Researcher: The surface this binder covers is a hydrophobic patch bordered by polar loops, on the ascorbate-specific PTS system EIIA component from Bacillota. The binder is a helical minibinder of 94 residues.

Target sequence: MQKLVSLDDIELNVSAADWQDAVIKSGTILLNNGYVTREYVNAMVQTVKNLGPYIVVAPGLAMPHARSTNGVIKSGISIMTLSQPVEFGNESNDPVYLLIGLAGSNDDLHLKIMQAIATIFEDDRMLERITACDRREMVARIFNDVEVEE

Starting binder: RRRAYDKRGVAAIRRKLDRLIRAYRENKDEPVSIKRKLLAFFALVLAENYLDELGDSDAEIAAELEQLIDELFELIDALLELLEEQEEERRRRQ

Here is the predicted structure of the unmutated complex.
């Protein structure tokens, strides 16, 4: 059984003033866990400025990231729920309640993480289930116990 | 041996893109699923990272990746446009 996320990857009910603060906080989890450099966090903000609504990939879900050459040290993610929803400027998918920050260099772990996320969100209620979690262990179980189809 | 940096990685991304484009064309009347958007988004992330990791070591593969990235942006734009059209049609029927 591969453990895709640890408790230290998860922060619940985080307060953010706006989308930029949310992205920085999501990226800071990656930084503090040794997945990325500070430059990568700065690049995540810049990527949202450049790509705009494409970062909000589903109703309520943003997936901030940057190019791996901007300072990925090792593959990982951050999972952050917001105490108050935040507007990113995407008419169809705003407001955002959940940020999943991506750090990866296309290694096997990064690919498995992406497959797990896609599988998890086959459940139309998954955003509600994650944001209803009040313990990081509940969120970690969702990501670590998912069965990935070939 | 890392396979993410060779032609097999590019071919895998190409196959994912082809499936996404076909699904888009055959299912225009269906609501856009979260999985369809995630798969297109992940393919874009993978292609961008392959391009960066490749550097200038293989111009032919780099050109294929740049073309794939352009096609993925077009697909993502098409999915967004389809969502907007579906929302506008829904409002007109009310």
């Amino acid at each position: 059984m591969q453990k895709l996320v640890s408790l230290d990857d998860i922060e619940l009910n985080v307060s953010a003033a706006d989308w930029q603060d949310a992205v920085i906080k999501s990226g800071t989890i990656l930084l503090n866990n040794g997945y990325v450099t500070r430059e990568y966090v700065n690049a995540m903000v810049q990527t949202v400025k450049n790509l705009g609504p494409y970062i909000v990939v589903a109703p309520g879900l943003a997936m901030p990231h940057a190019r791996s050459t901007n300072g990925v040290i090792k593959s990982g993610i951050s999972i952050m729920t917001l105490s108050q929803p935040v507007e990113f400027g995407n008419e169809s998918n705003d407001p955002v309640y959940l940020l999943i920050g991506l750090a990866g260099s296309n290694d096997d772990l990064h690919l498995k993480i992406m497959q797990a996320i896609a599988t998890i969100f086959e459940d139309d209620r998954m955003l509600e289930r994650i944001t209803a979690c009040d313990r990081r262990e509940m969120v970690a179980r969702i990501f670590n116990d998912v069965e990935v189809e070939e | 041996r890392r396979r993410a940096y060779d032609k097999r990685g590019v071919a895998a991304i190409r196959r994912k893109l082809d499936r996404l484009i076909r699904a888009y064309r055959e299912n225009k009347d269906e609501p856009v699923s979260i999985k369809r958007k995630l798969l297109a988004f992940f393919a874009l992330v993978l292609a961008e990272n392959y391009l960066d990791e490749l550097g200038d070591s293989d111009a032919e593969i780099a050109a294929e990746l740049e073309q794939l990235i352009d096609e993925l942006f077009e697909l993502i734009d098409a999915l967004l446009e389809l969502l907007e059209e579906q929302e506008e049609e829904r409002r007109r029927r009310q």

Modeller: Every structure and outcome here is computed, and none is measured. The binder's second helix lies across that patch, with its third helix touching the edge. Each variant carries mutations in the binder and is compared with the incumbent, the best design so far, from which it is made.

Researcher: What happens with F41M and F73M?

Modeller: Predicted stability is about the same, so the starting design stays. In the second helix, Met41 keeps the phenylalanine's contacts with target Val57 and Met63 but loses His65. In the third, Met73 shifts from target Leu51 to Tyr54. Flexible, hydrophobic methionine seems an adequate substitute for these rings.

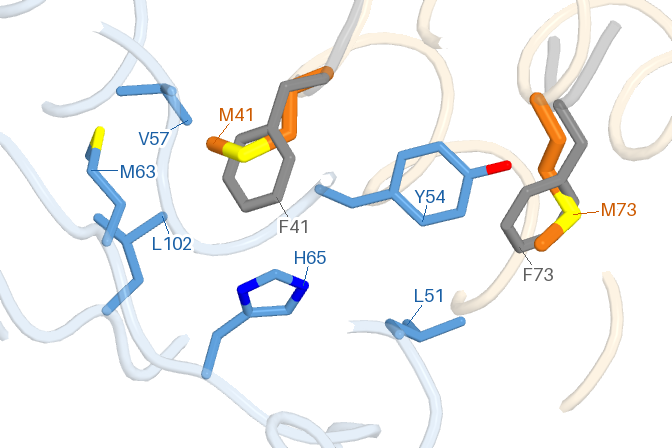
F41M and F73M near target Leu51, Tyr54, Val57, Met63 and His65, with old side chains gray, new ones orange and target residues blue. The close-ups each come from a single predicted structure, whose polar contacts are dashed; the description keeps to bonds found in a majority of the models.

Researcher: What about L39M?

Modeller: It makes little predicted difference and is not kept. Binder Leu39 rests against target Ala118, which methionine only grazes. That suggests this small contact contributes little.

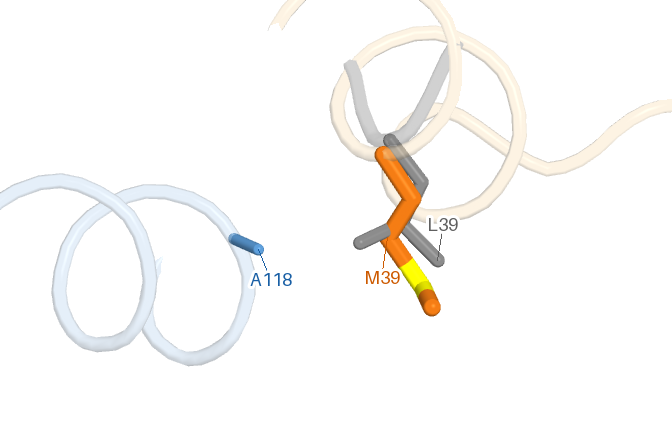
L39M beside target Ala118.

Researcher: How do L38F and F41V fare?

Modeller: The pair is predicted to destabilize the complex and is dropped. Binder Phe38 keeps leucine's contacts with target Val57 and Phe121, adding Leu61, Met63, Ile117 and Ala118. Binder Val41, however, reaches only target Val57, and binder Leu46 loses target Leu111 and Met114. Extra packing at one spot may not repay losses along the helix, though neither mutation is tested alone.

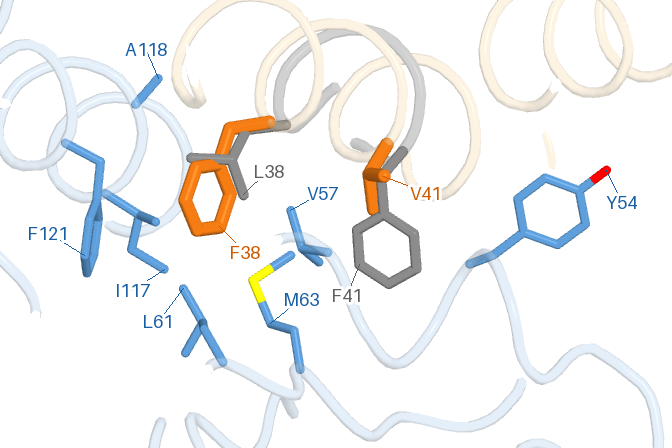
L38F and F41V among target Val57, Leu61, Met63, Ile117 and Phe121.

Researcher: And F41V with F42L?

Modeller: This variant is also predicted to destabilize the complex, leaving the incumbent in place. Binder Phe42 sits in a hydrophobic pocket of target Met63, Leu102, Met114 and Ile117, where leucine touches only Met114. Binder Val41 again loses target Met63 and His65. The smaller side chains probably leave the middle of the interface underfilled.

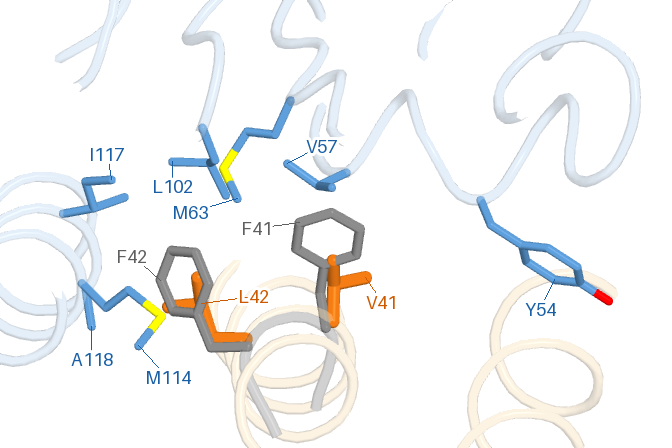
F41V and F42L with target Val57, Met63, Leu102, Met114 and Ile117.

Researcher: What do I34L and N49L do?

Modeller: They leave predicted stability essentially unchanged, and neither is carried forward. Binder Leu34 retains target Ala58 and Phe121 and adds Leu61. Binder Asn49 hydrogen-bonds to target Ser68, Gly104 and Asn106, whereas leucine simply lies against Ser105 and Asn106. New packing, and new hydrogen bonds from binder Glu48 and Asp52, may offset the loss.

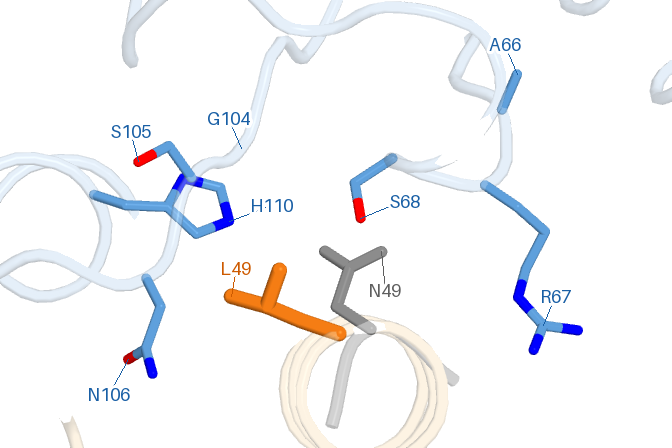
N49L beside target Ser68, Gly104, Ser105 and Asn106.

Researcher: How does L38W compare?

Modeller: It is predicted to destabilize the complex, so leucine stays. Binder Leu38 fits against target Val57 and Phe121, but the tryptophan variant cannot be placed reliably. Its large ring may be too bulky, although there are no dependable contacts to confirm that.

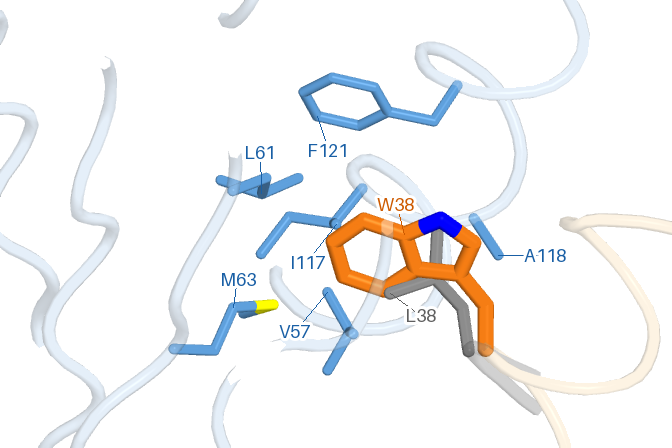
L38W with target Val57, Leu61, Met63, Ile117 and Phe121.

Researcher: What comes of E48Q and D52G?

Modeller: Together they are predicted to stabilize the complex greatly, and this variant becomes the incumbent. Binder Glu48 lies against target Arg67, while Gln48 hydrogen-bonds to target His65. Binder Asp52 has a salt bridge to target Arg67 and a hydrogen bond to Thr69, yet glycine hardly reaches either. A neutral amide may suit the histidine, and the acids may cost more to strip of water than their contacts return. The credit cannot be divided between the mutations.

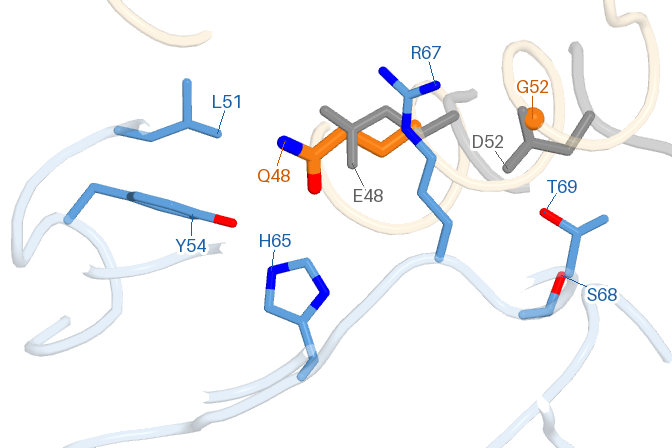
E48Q and D52G near target His65, Arg67 and Thr69.

Researcher: What about I34L with Q48H?

Modeller: These are predicted to destabilize the complex and are set aside. Binder Leu34 touches target Ala58 and Phe121 just as isoleucine does. Binder His48 gives up the hydrogen bond to target His65 and only brushes Leu51, Tyr54 and Arg67. Position 48 is the likelier cause, perhaps because a rigid ring cannot reproduce glutamine's bonding geometry.

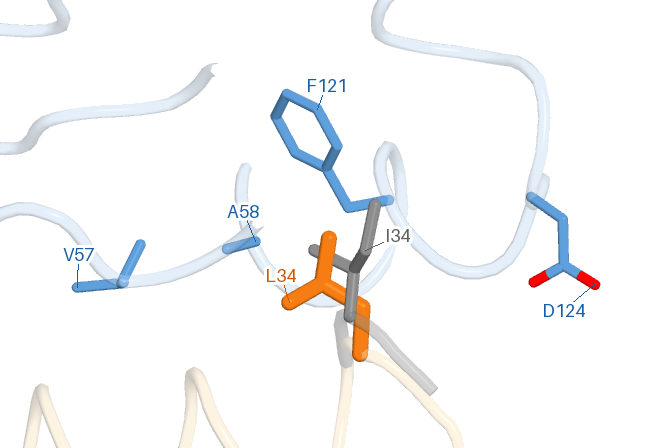
I34L beside target Ala58 and Phe121.

Researcher: And Y5L with F42A?

Modeller: The prediction is that they destabilize the complex, so the incumbent holds. Position 5, in the binder's first helix, has no consistent target contact with either residue. Binder Ala42 keeps only target Met114, losing Met63, Leu102 and Ile117. A methyl group presumably leaves much of the ring's pocket empty.

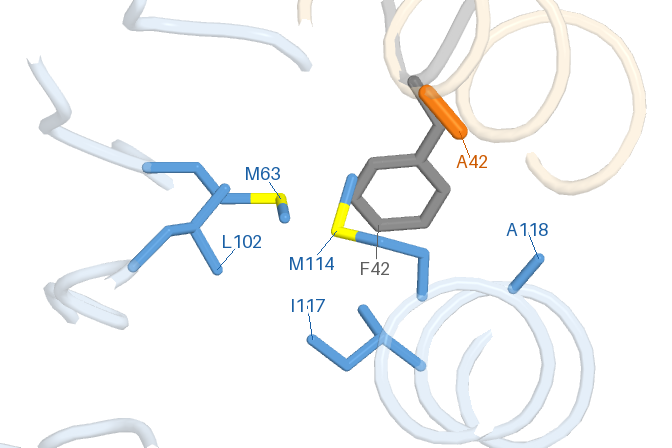
F42A among target Met63, Leu102, Met114 and Ile117.

Researcher: How do Y5Q and L46Q turn out?

Modeller: The complex is predicted to be about as stable as before, and the incumbent stays. Binder position 5 remains off the interface. Binder Gln46, like leucine, touches target Asn106, Leu111 and Met114, and its backbone still hydrogen-bonds to Asn106. That bond needs no particular side chain, which may explain the tolerance.

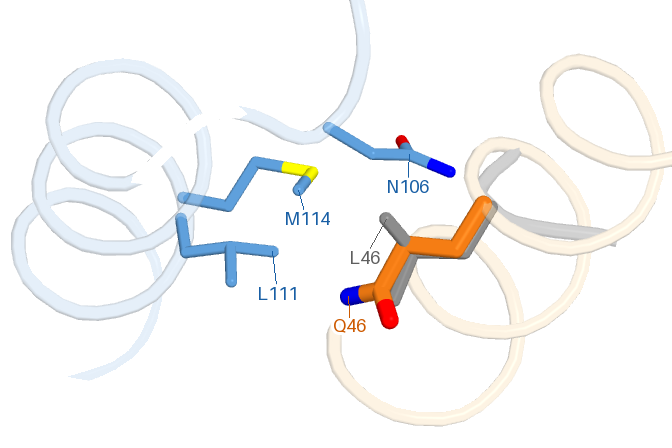
L46Q with target Asn106, Leu111 and Met114.

Researcher: What does L80N do?

Modeller: It is predicted to stabilize the complex and joins the incumbent. Leu80, in the binder's third helix, leans on target Ser92. Asparagine keeps that contact and adds a hydrogen bond to target Asn93. Binder Lys37 also gains a hydrogen bond to Asn93, and binder Glu84 meets Ser92. A small amide appears to match this polar loop better than a hydrocarbon does.

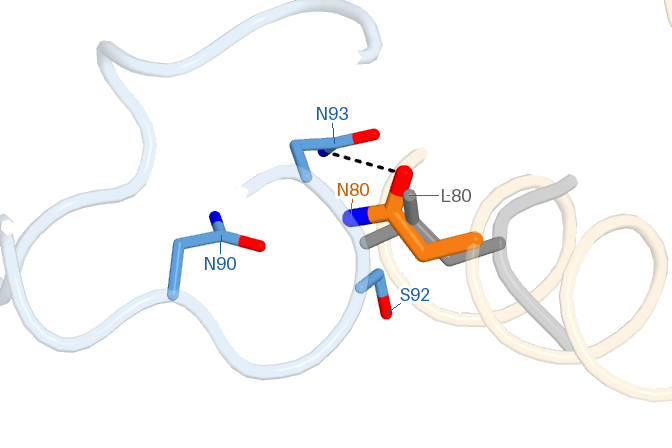
L80N near target Asn90, Ser92 and Asn93.

Researcher: What happens with R1N and D6F?

Modeller: This pair is predicted to stabilize the complex, and both are carried forward. Neither binder position, at the chain's start and in the first helix, makes a lasting target contact before or after. The contacts do not explain the gain.

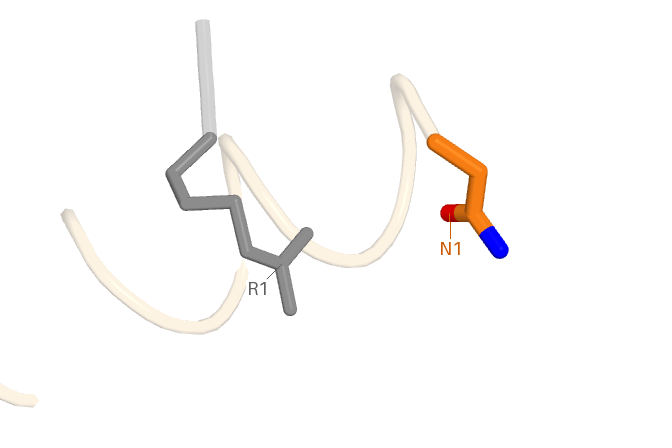
R1N, with the old binder laid onto the new pose and no target residue close enough to draw.

Researcher: How about F42L with F73Y?

Modeller: They are predicted to destabilize the complex and are not kept. In the incumbent, binder Phe73 lies against target Tyr54, and tyrosine does the same. Binder Leu42 again holds only target Met114. The lost pocket contacts are the more plausible cause, suggesting that hydrophobicity without the ring's size and shape is insufficient.

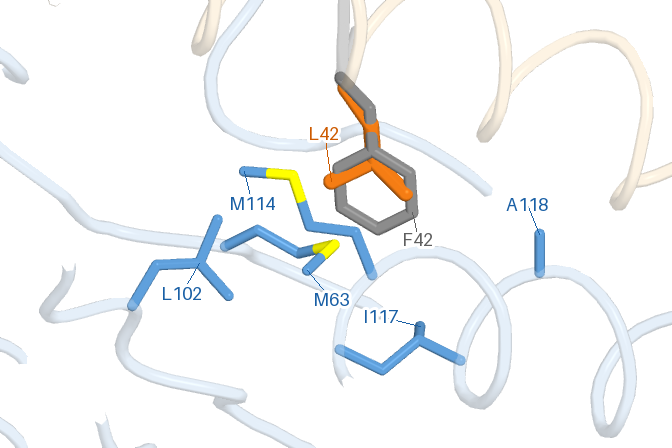
F42L with target Met63, Leu102, Met114 and Ile117.

Researcher: And L38I with L46S?

Modeller: No appreciable change in stability is predicted, so the incumbent remains. Binder Ile38 keeps target Phe121 and trades Val57 and Ile117 for Leu61, Met63 and Ala118. Binder Ser46 loses leucine's packing but retains the backbone hydrogen bond to target Asn106. A similarly sized hydrophobe seems acceptable at 38, and the side chain at 46 may matter little, unless opposing effects cancel.

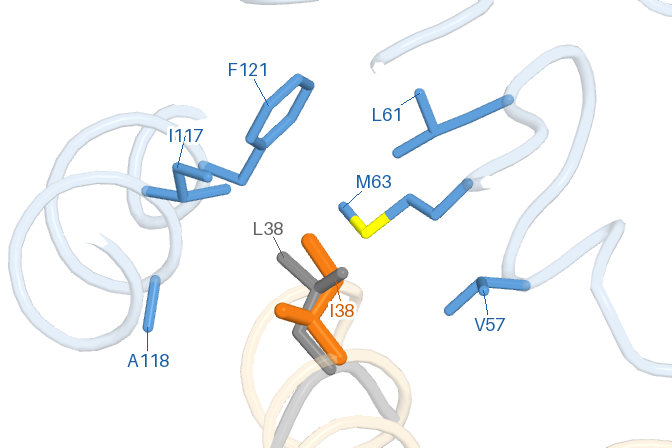
L38I among target Val57, Leu61, Met63, Ile117, Ala118 and Phe121.

Researcher: What do L44I and G52Q give?

Modeller: A variant predicted to destabilize the complex, which is dropped. Binder Leu44 touches target Tyr54, a contact isoleucine fails to hold. Binder Gln52, unlike glycine, hydrogen-bonds to target Arg67 and Thr69. Meanwhile binder Gln48 loses its bond to target His65, and binder Leu38 and Val45 lose target Ile117 and Met114, respectively. New bonds at the edge may come at the expense of central fit, but either mutation could be responsible.

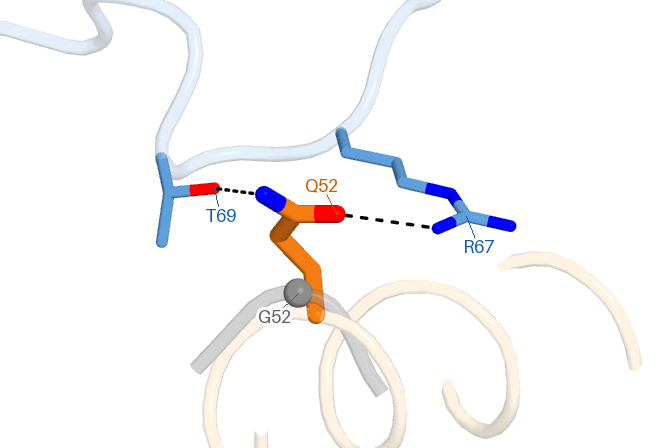
G52Q beside target Arg67 and Thr69.

Researcher: How do F42M and L44R compare?

Modeller: They are predicted to destabilize the complex severely, and neither is kept. In the incumbent, binder Phe42 fills its pocket and Leu44 meets target Tyr54. The variant has no trustworthy bound arrangement, so its contacts cannot be read. Removing the ring while putting a charge beside the hydrophobic face is a possible explanation.

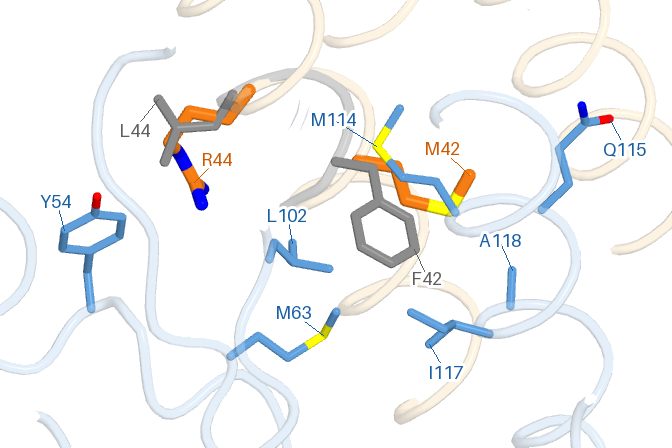
F42M and L44R with target Tyr54, Met63, Leu102, Met114 and Ile117.

Researcher: What about F42A with G52K?

Modeller: This combination is predicted to destabilize the complex strongly, so the incumbent stands. Binder Ala42 again retains only target Met114, which binder Val45 and Leu46 now lose. Binder Lys52 presses against target Arg67 and Thr69, bringing like charges together where glycine leaves room. That may be why the loss exceeds that of the earlier F42A variant, though the two differ elsewhere too.

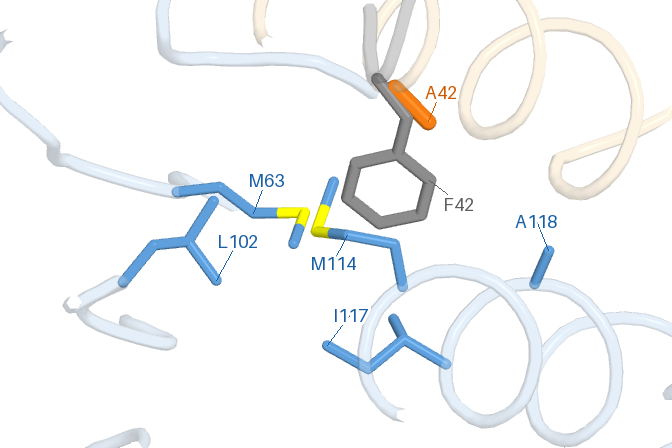
F42A near target Met63, Leu102, Met114 and Ile117.

Researcher: Which design is best overall?

Modeller: The one carrying R1N, D6F, E48Q, D52G and L80N. Together these are predicted to stabilize the complex greatly relative to the start, and the interface is modelled with confidence.

Final binder: NRRAYFKRGVAAIRRKLDRLIRAYRENKDEPVSIKRKLLAFFALVLAQNYLGELGDSDAEIAAELEQLIDELFELIDALNELLEEQEEERRRRQ

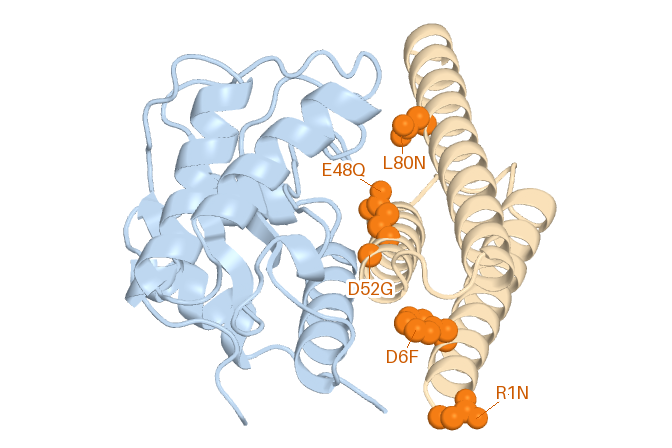
The whole final complex, with the target pale blue, the binder pale orange and side chains that differ from the start as orange spheres.

Researcher: So what does this target want from a binder?

Modeller: The predictions favor a hydrophobic helix face centered on binder Phe42, whose ring fills the pocket of target Met63, Leu102, Met114 and Ile117. Every variant replacing it fares worse, although each carries a second mutation. Around it, they favor leucine or isoleucine at binder position 38, phenylalanine or methionine at 41, and leucine at 44 against target Tyr54. Binder positions 34, 39, 46, 49 and 73 appear more forgiving.

At the polar border they favor neutral amides: binder Asn80 for target Asn93, and binder Gln48 for target His65, paired with glycine at 52. They also favor binder Asn1 with Phe6, for reasons the interface does not show.

The predictions argue against tryptophan at binder position 38 and, on the evidence of paired mutations, against smaller residues at 42, valine at 41, arginine at 44, histidine at 48, and long or charged side chains at 52. They favor keeping the central pocket filled over adding contacts around target Arg67.